A binder for this site has to satisfy several kinds of chemistry at once. The target, a phage ABA sandwich domain-containing protein from a Pseudomonadota bacterium, presents helices on which leucines sit beside glutamates, flanked by loops bearing lysines, prolines and a tryptophan. The problem is to cover the greasy surfaces without stranding the neighbouring charges.

Target sequence: MLKNDPATMPASKTLNNLIAEEFMKLVPWPEQDPWKPGKLFKSRPAVEGEKPKPIEAPDYSGKIAPAWRVLEKINRQHPVELKSDITGQWFVKFGKRSVVGETAPLAICRAALLSLRPAREIEEDSSEY

Starting nanobody (VHH): EVQLVESGGGLVQPGGSLRLSCAASGVNSGFNTMGWFRQAPGKGREFVATHLNLGGYGRTNYADSVKGRFTISRDNAGNSVYLQMNSLRAEDTAVYYCLFVDLLVPPNGEPPPYWGQGTQVTVSS

Folding the sequences together gives this model.
């Protein structure tokens, strides 16, 4: 098993910040140390003319509402399936790839991280579909 | 335990070039940030460049003072980072430190930075 498997990322502020910046493309608040995990981002004002405020990343890995926005973004480029089993495991399939997590938000965030990899490095799936 | 070894520093004339290298050992994850900070005599440690690695996805960041002159890169295994420094200026004179941050840490902890011992870059006519 590759050490780089996104299925090893736990739900955390670190995962939320990575999703915010690298996948959802939120803009970091200025004058922050770029190597530290505790980042703030610019809010998106609802009213034209209002200035952005510094916010923490949404809780993508812990809350379904922000995680659903992540899933919708994955779905812009891949068909997606979100499933659970009776043991409480959650599975996200997108294109030919899949991930698992102990919650739906976590599985969704892991899928988003995996989707960042270049397409030419995607392992071939032996399934008919 | 992560250990970092920098190399490639030296004396160079203004306008010249140097290439810094940093090799990390003890790395057990492809989810990390590597990069460079520098410290000039009598000053604090200053950000230069970082390279985020998420299992093959890479993203770079640069300090405004070095954009267009410095390029950070990573080898295929992701355990070494390089800093190509072009168009060097006297103000680039500093000890350059390699940074490593492991992003696979416990959920309620902040990942601690690991620092190398540094390599001297001197830009003088």
């Amino acid at each position: 098993m590759l050490k780089n498997d996104p299925a090893t990322m736990p739900a955390s502020k670190t995962l939320n910040n990575l999703i915010a910046e690298e996948f959802m493309k939120l803009v970091p608040w200025p004058e922050q140390d770029p190597w530290k995990p505790g980042k703030l981002f610019k809010s998106r004002p609802a009213v034209e003319g209002e200035k952005p405020k510094p916010i923490e990343a949404p809780d993508y890995s812990g809350k379904i509402a922000p995680a659903w926005r992540v899933l919708e973004k994955i779905n812009r480029q891949h068909p997606v399936e979100l499933k659970s089993d009776i043991t409480g495991q959650w599975f996200v399939k997108f294109g030919k790839r899949s991930v698992v997590g102990e919650t739906a938000p976590l599985a969704i965030c892991r899928a988003a991280l995996l989707s960042l990899r270049p397409a030419r490095e995607i392992e071939e799936d032996s399934s008919e579909y | 335990e992560v250990q970092l070894v920098e190399s490639g520093g030296g004396l160079v004339q203004p306008g010249g070039s140097l290439r810094l290298s940093c090799a990390a050992s003890g790395v057990n994850s492809g989810f990390n940030t590597m990069g460079w900070f520098r410290q000039a005599p009598g000053k604090g440690r200053e950000f230069v460049a970082t390279h985020l690695n998420l299992g093959g996805y890479g993203r770079t960041n640069y300090a405004d003072s070095v954009k267009g002159r410095f390029t950070i890169s990573r080898d295929n295994a992701g355990n070494s980072v390089y800093l190509q420094m072009n168009s060097l200026r006297a103000e680039d004179t500093a000890v350059y430190y390699c940074l490593f941050v492991d992003l696979l840490v416990p959920p309620n902890g902040e990942p601690p930075p690991y620092w190398g011992q540094g390599t001297q870059v001197t830009v003088s006519s």

Residues are numbered sequentially along each chain, not by an antibody scheme. Every structure and every effect on binding described here comes from computational prediction, not from measurement.

At the start, the binder's CDR1 lies along the target's N-terminal stretch, and CDR2 meets target L18, E21, E22, L116 and R117. CDR3 reaches across target M9, P10, L18, W35 and P37, while framework residues F37 and F47 rest on target W35 and P34. Each candidate is built from, and compared with, the best design so far, called the parent sequence.

## Candidate 1: position 109

Relative to the parent sequence, G to A at position 109 makes the predicted interaction with the target much stronger. This CDR3 glycine has no steady contact, and the alanine only grazes target T14, although binder L104 now also packs against target T8. So little new contact hardly explains so large a gain. Alanine allows fewer backbone conformations than glycine, so it may steady the loop in a useful shape. A109 joins the parent sequence.

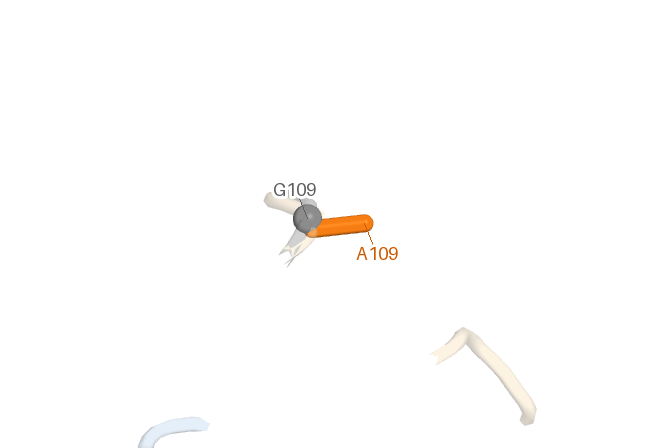
G to A at position 109, with the old side chain in gray and the new in orange; target residues, blue in these close-ups, are too distant to be drawn here. Throughout, dashed lines are the polar contacts of just the one model drawn; the description keeps to bonds found in a majority of the models.

## Candidate 2: positions 29 and 99

The variant with S to Y at position 29 and L to I at position 99 is predicted to be strongly affinity-lowering. In CDR1, the serine brushes target L2 and K3, whereas the much larger tyrosine brushes only K3. In CDR3, isoleucine packs on target W35 as leucine does. Binder T50 gains contact with W35, but binder L103 loses target L18. Either mutation could be shifting the loops, and neither is kept.

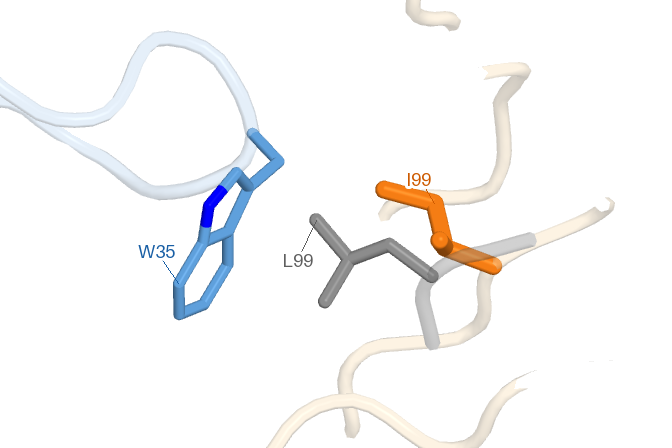
L to I at position 99, beside target W35.

## Candidate 3: position 113

In the model, P to I at position 113 renders the binder about as sticky toward the target as before. The CDR3 proline packs against target W35, while isoleucine only skims W35 and K36. Binder T50 picks up packing on the same tryptophan, which may offset the looser contact. With no clear gain, the parent sequence keeps its proline.

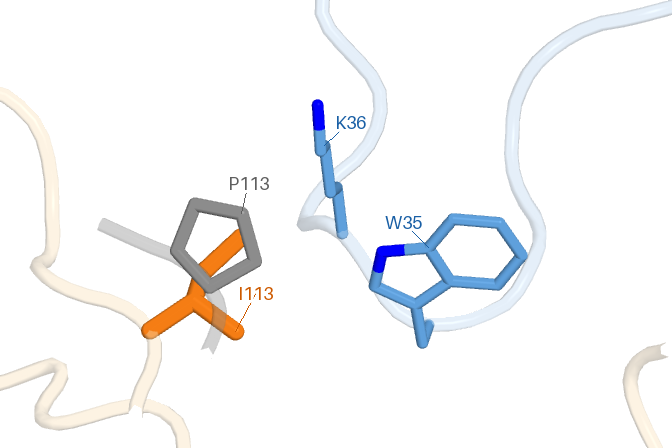
P to I at position 113, with target W35 and K36.

## Candidate 4: position 54

The calculations indicate that L to I at position 54 strongly disfavors complex formation. The CDR2 leucine packs on target L18, and isoleucine reaches L18, E22 and L113. Binder E110 even gains a salt bridge to target K36, and T50 meets W35, though binder F31 loses target N4.

The added contacts do not account for the result. Isoleucine branches closer to the backbone than leucine and may fit less comfortably against these helices, a reminder that touching more residues need not mean fitting better. L54 stays.

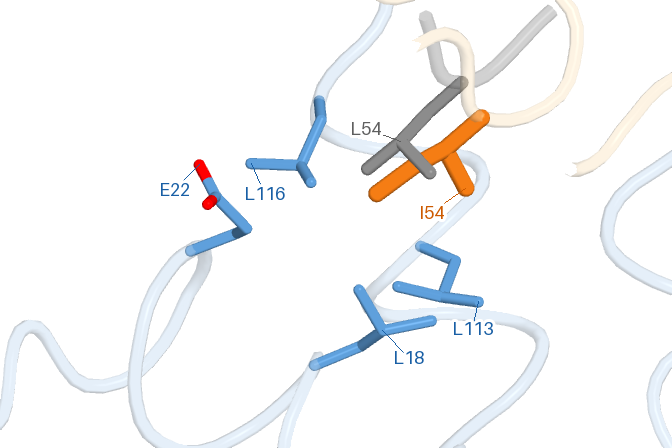
L to I at position 54, among target L18, E22, L113 and L116.

## Candidate 5: position 105

Basically, V to L at position 105 pushes predicted binding sharply downward. The CDR3 valine lightly touches target P10 and T14, and leucine keeps only the touch on P10. Binder G30 gains a backbone hydrogen bond to target N4. These small changes leave the size of the loss unexplained, though a compact, branched valine may help shape the loop. The mutation is dropped.

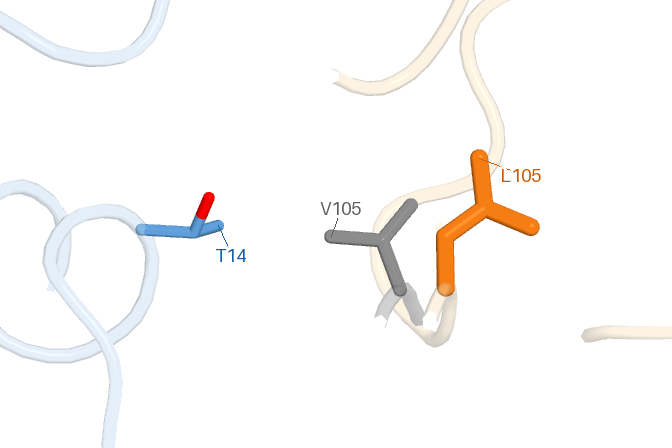
V to L at position 105, near target T14.

## Candidate 6: positions 29 and 108

Think of S to I at position 29, together with N to D at position 108, as a large downgrade to predicted binding. Isoleucine gives up the serine's light contact with target L2 and K3, and the hydrogen bond between the backbones of binder G30 and target K3 disappears. Position 108, in CDR3, has no steady contact as either residue. The visible damage lies in CDR1, which casts suspicion on the isoleucine without proving it responsible. Both mutations are set aside.

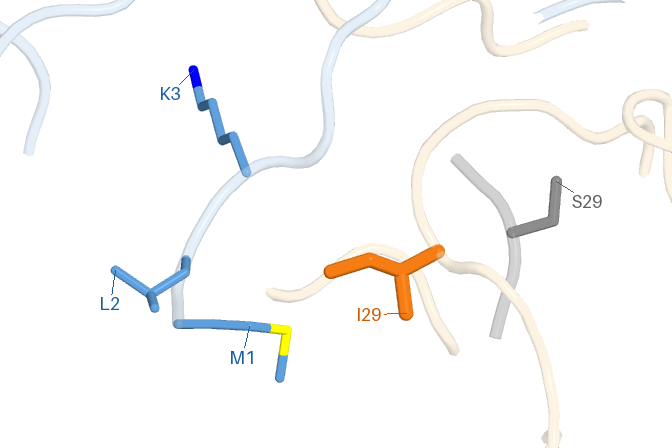
S to I at position 29, alongside target M1, L2 and K3.

## Candidate 7: positions 28 and 106

Compared with the parent sequence, N to D at position 28 plus P to G at position 106 makes the modelled interaction stronger. The CDR1 asparagine already forms a backbone-to-backbone hydrogen bond with target K3. Aspartate retains it, packs against the lysine and adds a salt bridge, bringing a negative charge in nearly the same shape. In CDR3, the proline has no steady contact, and glycine just grazes target P10.

The charge pair is an appealing explanation, but a more flexible CDR3 could also contribute. Both mutations enter the parent sequence.

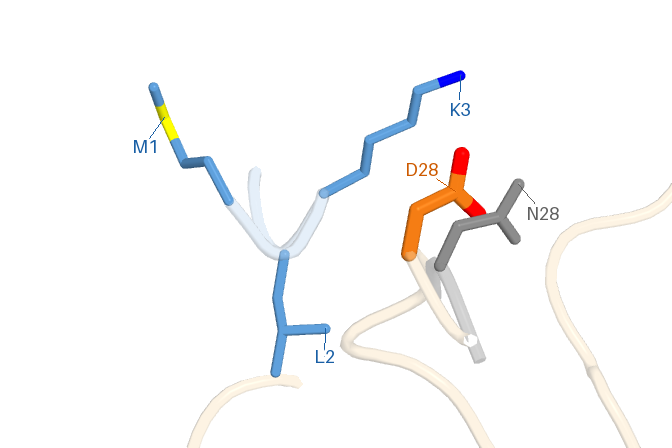
N to D at position 28, next to target M1, L2 and K3.

## Candidate 8: position 52

The variant with L to F at position 52 is classed by the prediction as strongly affinity-lowering. The CDR2 leucine packs against target E22, whose side chain has a nonpolar stem beneath its charge. With phenylalanine, the model cannot place the binder reliably, so there are no new contacts to interpret. The rigid ring may simply not fit the space that leucine fills. L52 remains.

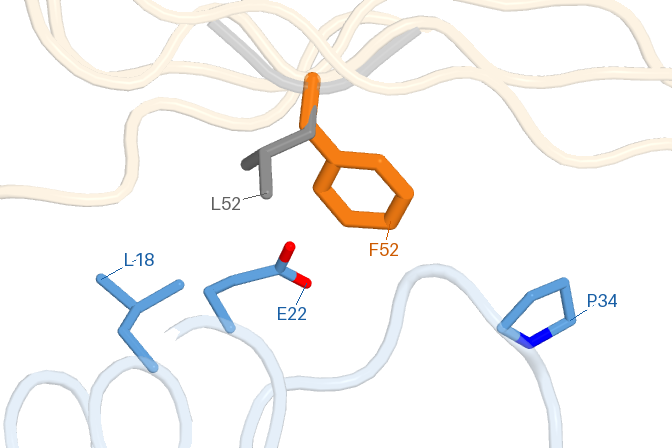
L to F at position 52, with the variant overlaid on the earlier design's pose near target L18, E22 and P34.

## Candidate 9: positions 30 and 52

Combining G to S at position 30 with L to I at position 52 leaves the binder far less sticky in the prediction. In the parent sequence, G30 hydrogen-bonds to the backbone of target K3 and L52 lies against target E22. The candidate again has no trustworthy bound arrangement. Serine might forbid a backbone turn that glycine allows, or isoleucine might be the wrong shape, and the pairing cannot tell these apart. Neither is carried forward.

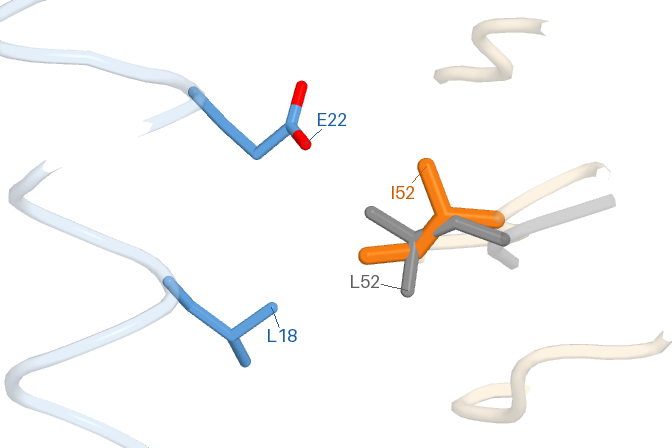
L to I at position 52, with target L18 and E22.

## Candidate 10: positions 29 and 104

The calculations suggest that S to F at position 29, with L to N at position 104, disfavors complex formation. Phenylalanine skims target K3 and N4 instead of L2 and K3, and binder D28 and G30 both lose their backbone hydrogen bonds to K3. In CDR3, leucine's packing on target T8 and M9 fades to asparagine's faint contact with T8, M9 and P10. Binder L103 loses target L18, while F31 gains target P6.

Bulk in CDR1 and a polar amide against methionine are both plausible costs. The parent sequence is unchanged.

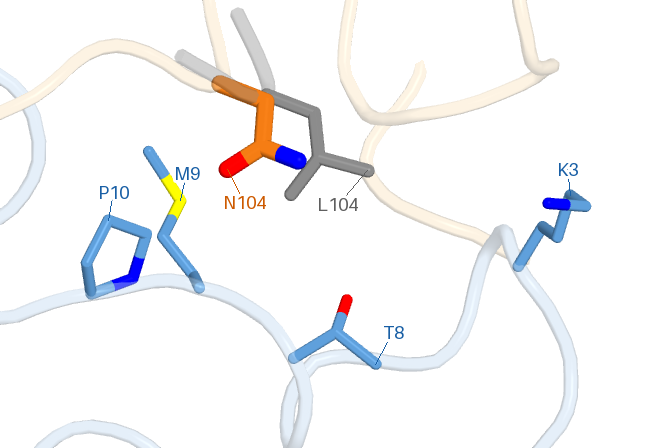
L to N at position 104, with target K3, T8, M9 and P10.

## Candidate 11: positions 105 and 107

Together, V to E at position 105 and P to S at position 107 push computed binding downward. Glutamate loses the valine's light contacts with target P10 and T14, neither of which offers it a positive charge. The proline brushes target A11 and S12, and serine brushes only S12. Both mutations remove nonpolar surface from CDR3, and losing proline may also loosen the loop. Neither is retained.

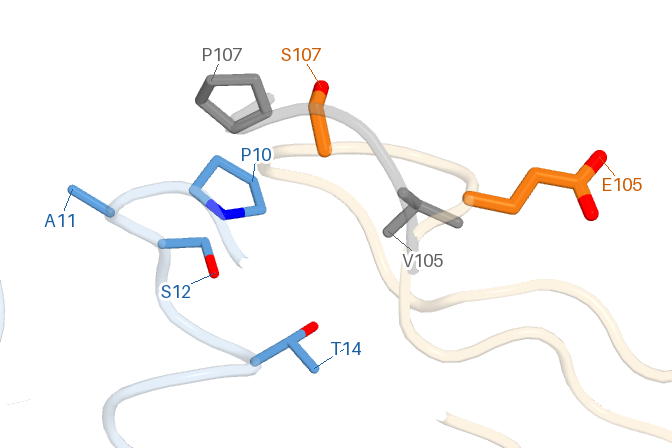
V to E at position 105 and P to S at position 107, facing target P10, A11, S12 and T14.

## Candidate 12: position 105

Think of V to Y at position 105 as a predicted downgrade to binding. Despite its size, tyrosine makes no steady contact where valine touches target P10 and T14, and binder L103 loses its packing on T14. Leucine, glutamate and tyrosine have now all appeared here in weaker candidates. All are longer than valine and lack its branch next to the backbone, which suggests that compact shape matters. V105 stays.

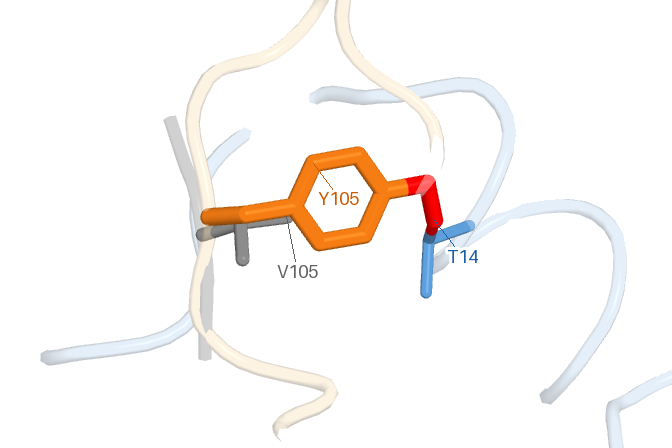
V to Y at position 105, near target T14.

## Candidate 13: positions 104 and 108

Relative to the parent sequence, L to I at position 104 with N to D at position 108 strengthens the predicted interaction. Isoleucine preserves leucine's hydrophobic packing on target T8 and M9. Aspartate forms a salt bridge with target K13, where asparagine has no steady partner, and binder F31 gains packing on target P6.

The same aspartate makes no such bridge in candidate 6, so its value may depend on the surrounding residues. Neither mutation is tested alone, and both pass into the parent sequence.

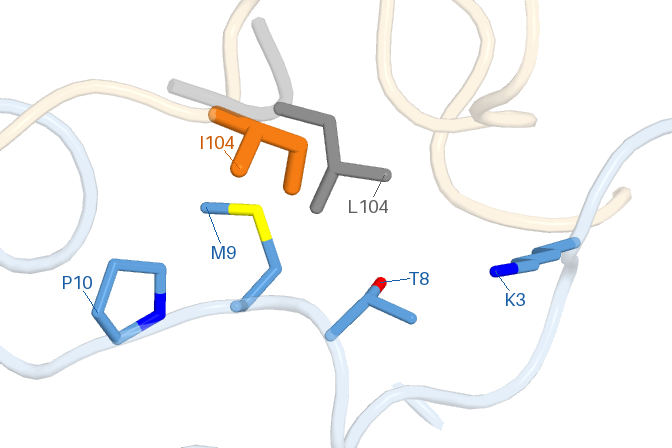
L to I at position 104, with target K3, T8, M9 and P10.

## Candidate 14: positions 29 and 32

The variant carrying S to E at position 29 and N to K at position 32 is computed to be strongly affinity-lowering. The original CDR1 residues touch the target only lightly, S29 at L2 and K3, and N32 at L2. With the two long, charged side chains, no dependable complex emerges. An acid near target K3 sounds attractive, but binder D28 already pairs with that lysine, and the loop may have little room. Both mutations are discarded.

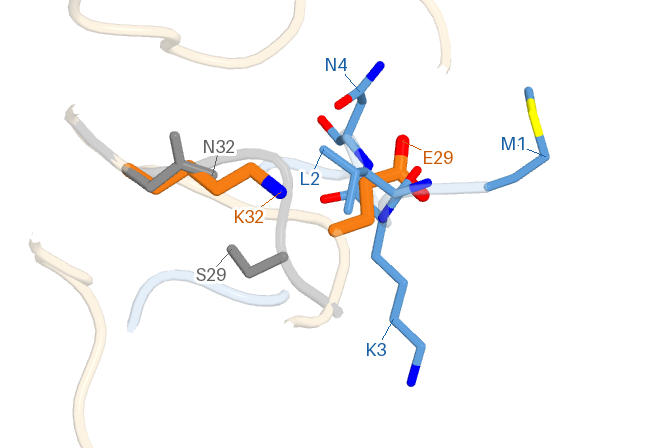
S to E at position 29 and N to K at position 32, overlaid on the earlier design's pose beside target M1, L2, K3 and N4.

## Candidate 15: positions 28 and 56

In the model, D to A at position 28 with G to L at position 56 renders the binder much less sticky toward the target. Alanine loses the aspartate's salt bridge, packing and backbone hydrogen bond to target K3. In CDR2, the glycine grazes target N4, whereas leucine packs on target R117 and E121. Meanwhile binder G55 loses its backbone hydrogen bond to R117, L54 loses target E22, and V105 loses target T14. Either the missing acid or a displaced CDR2 could be costly, and neither mutation is kept.

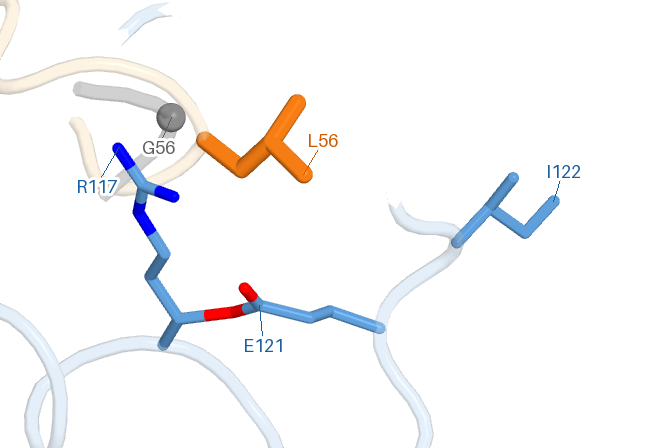
G to L at position 56, against target R117, E121 and I122.

## The resulting design

The best design overall is candidate 13. It carries N to D at position 28, L to I at 104, P to G at 106, N to D at 108 and G to A at 109. Its interface is modelled with confidence, and it is predicted to bind far better than the starting nanobody.

Final sequence: EVQLVESGGGLVQPGGSLRLSCAASGVDSGFNTMGWFRQAPGKGREFVATHLNLGGYGRTNYADSVKGRFTISRDNAGNSVYLQMNSLRAEDTAVYYCLFVDLIVGPDAEPPPYWGQGTQVTVSS

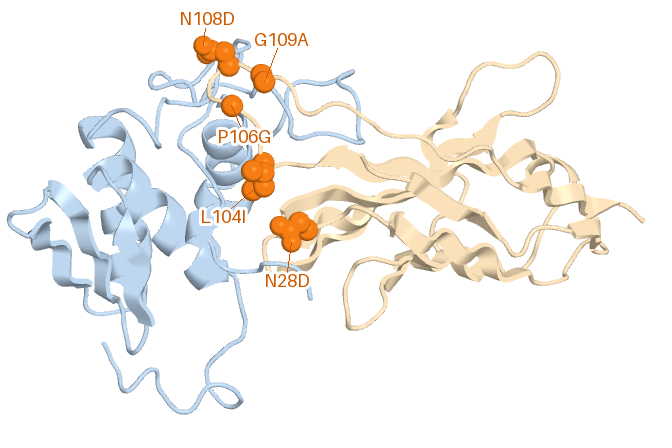
The whole final complex, with the target in pale blue, the binder in pale orange and side chains that differ from the start as orange spheres.

## What this target wants

The predictions favor acidic binder residues facing the target's lysines: D28 at K3, D108 at K13, and E110 at K36 and K39. Target E21 and E22 take the opposite charge from binder R59, with Y57 hydrogen-bonding to E22. Backbone hydrogen bonds run from binder D28 and G30 to target K3, from G55 to R117, and from P107 to K13.

Between these polar anchors, the models favor closely fitted hydrophobic side chains. Binder L52 and L54 cover target E22 and L18, F31 and I104 cover M9, and L103 and V105 meet T14. Binder F37, T50, L99, V101 and P113 surround target W35, where isoleucine at 113 is also tolerated. At binder position 109, alanine is preferred to glycine.

The predictions argue against reshaping the leucines at 52 and 54 or lengthening V105. More tentatively, since these mutations come only in pairs, they disfavor enlarging S29, G30, N32 or G56, making position 104 polar, or removing the acid at 28. On this surface, conservative changes that preserve the fit and complement a nearby charge fare better in the models than added bulk.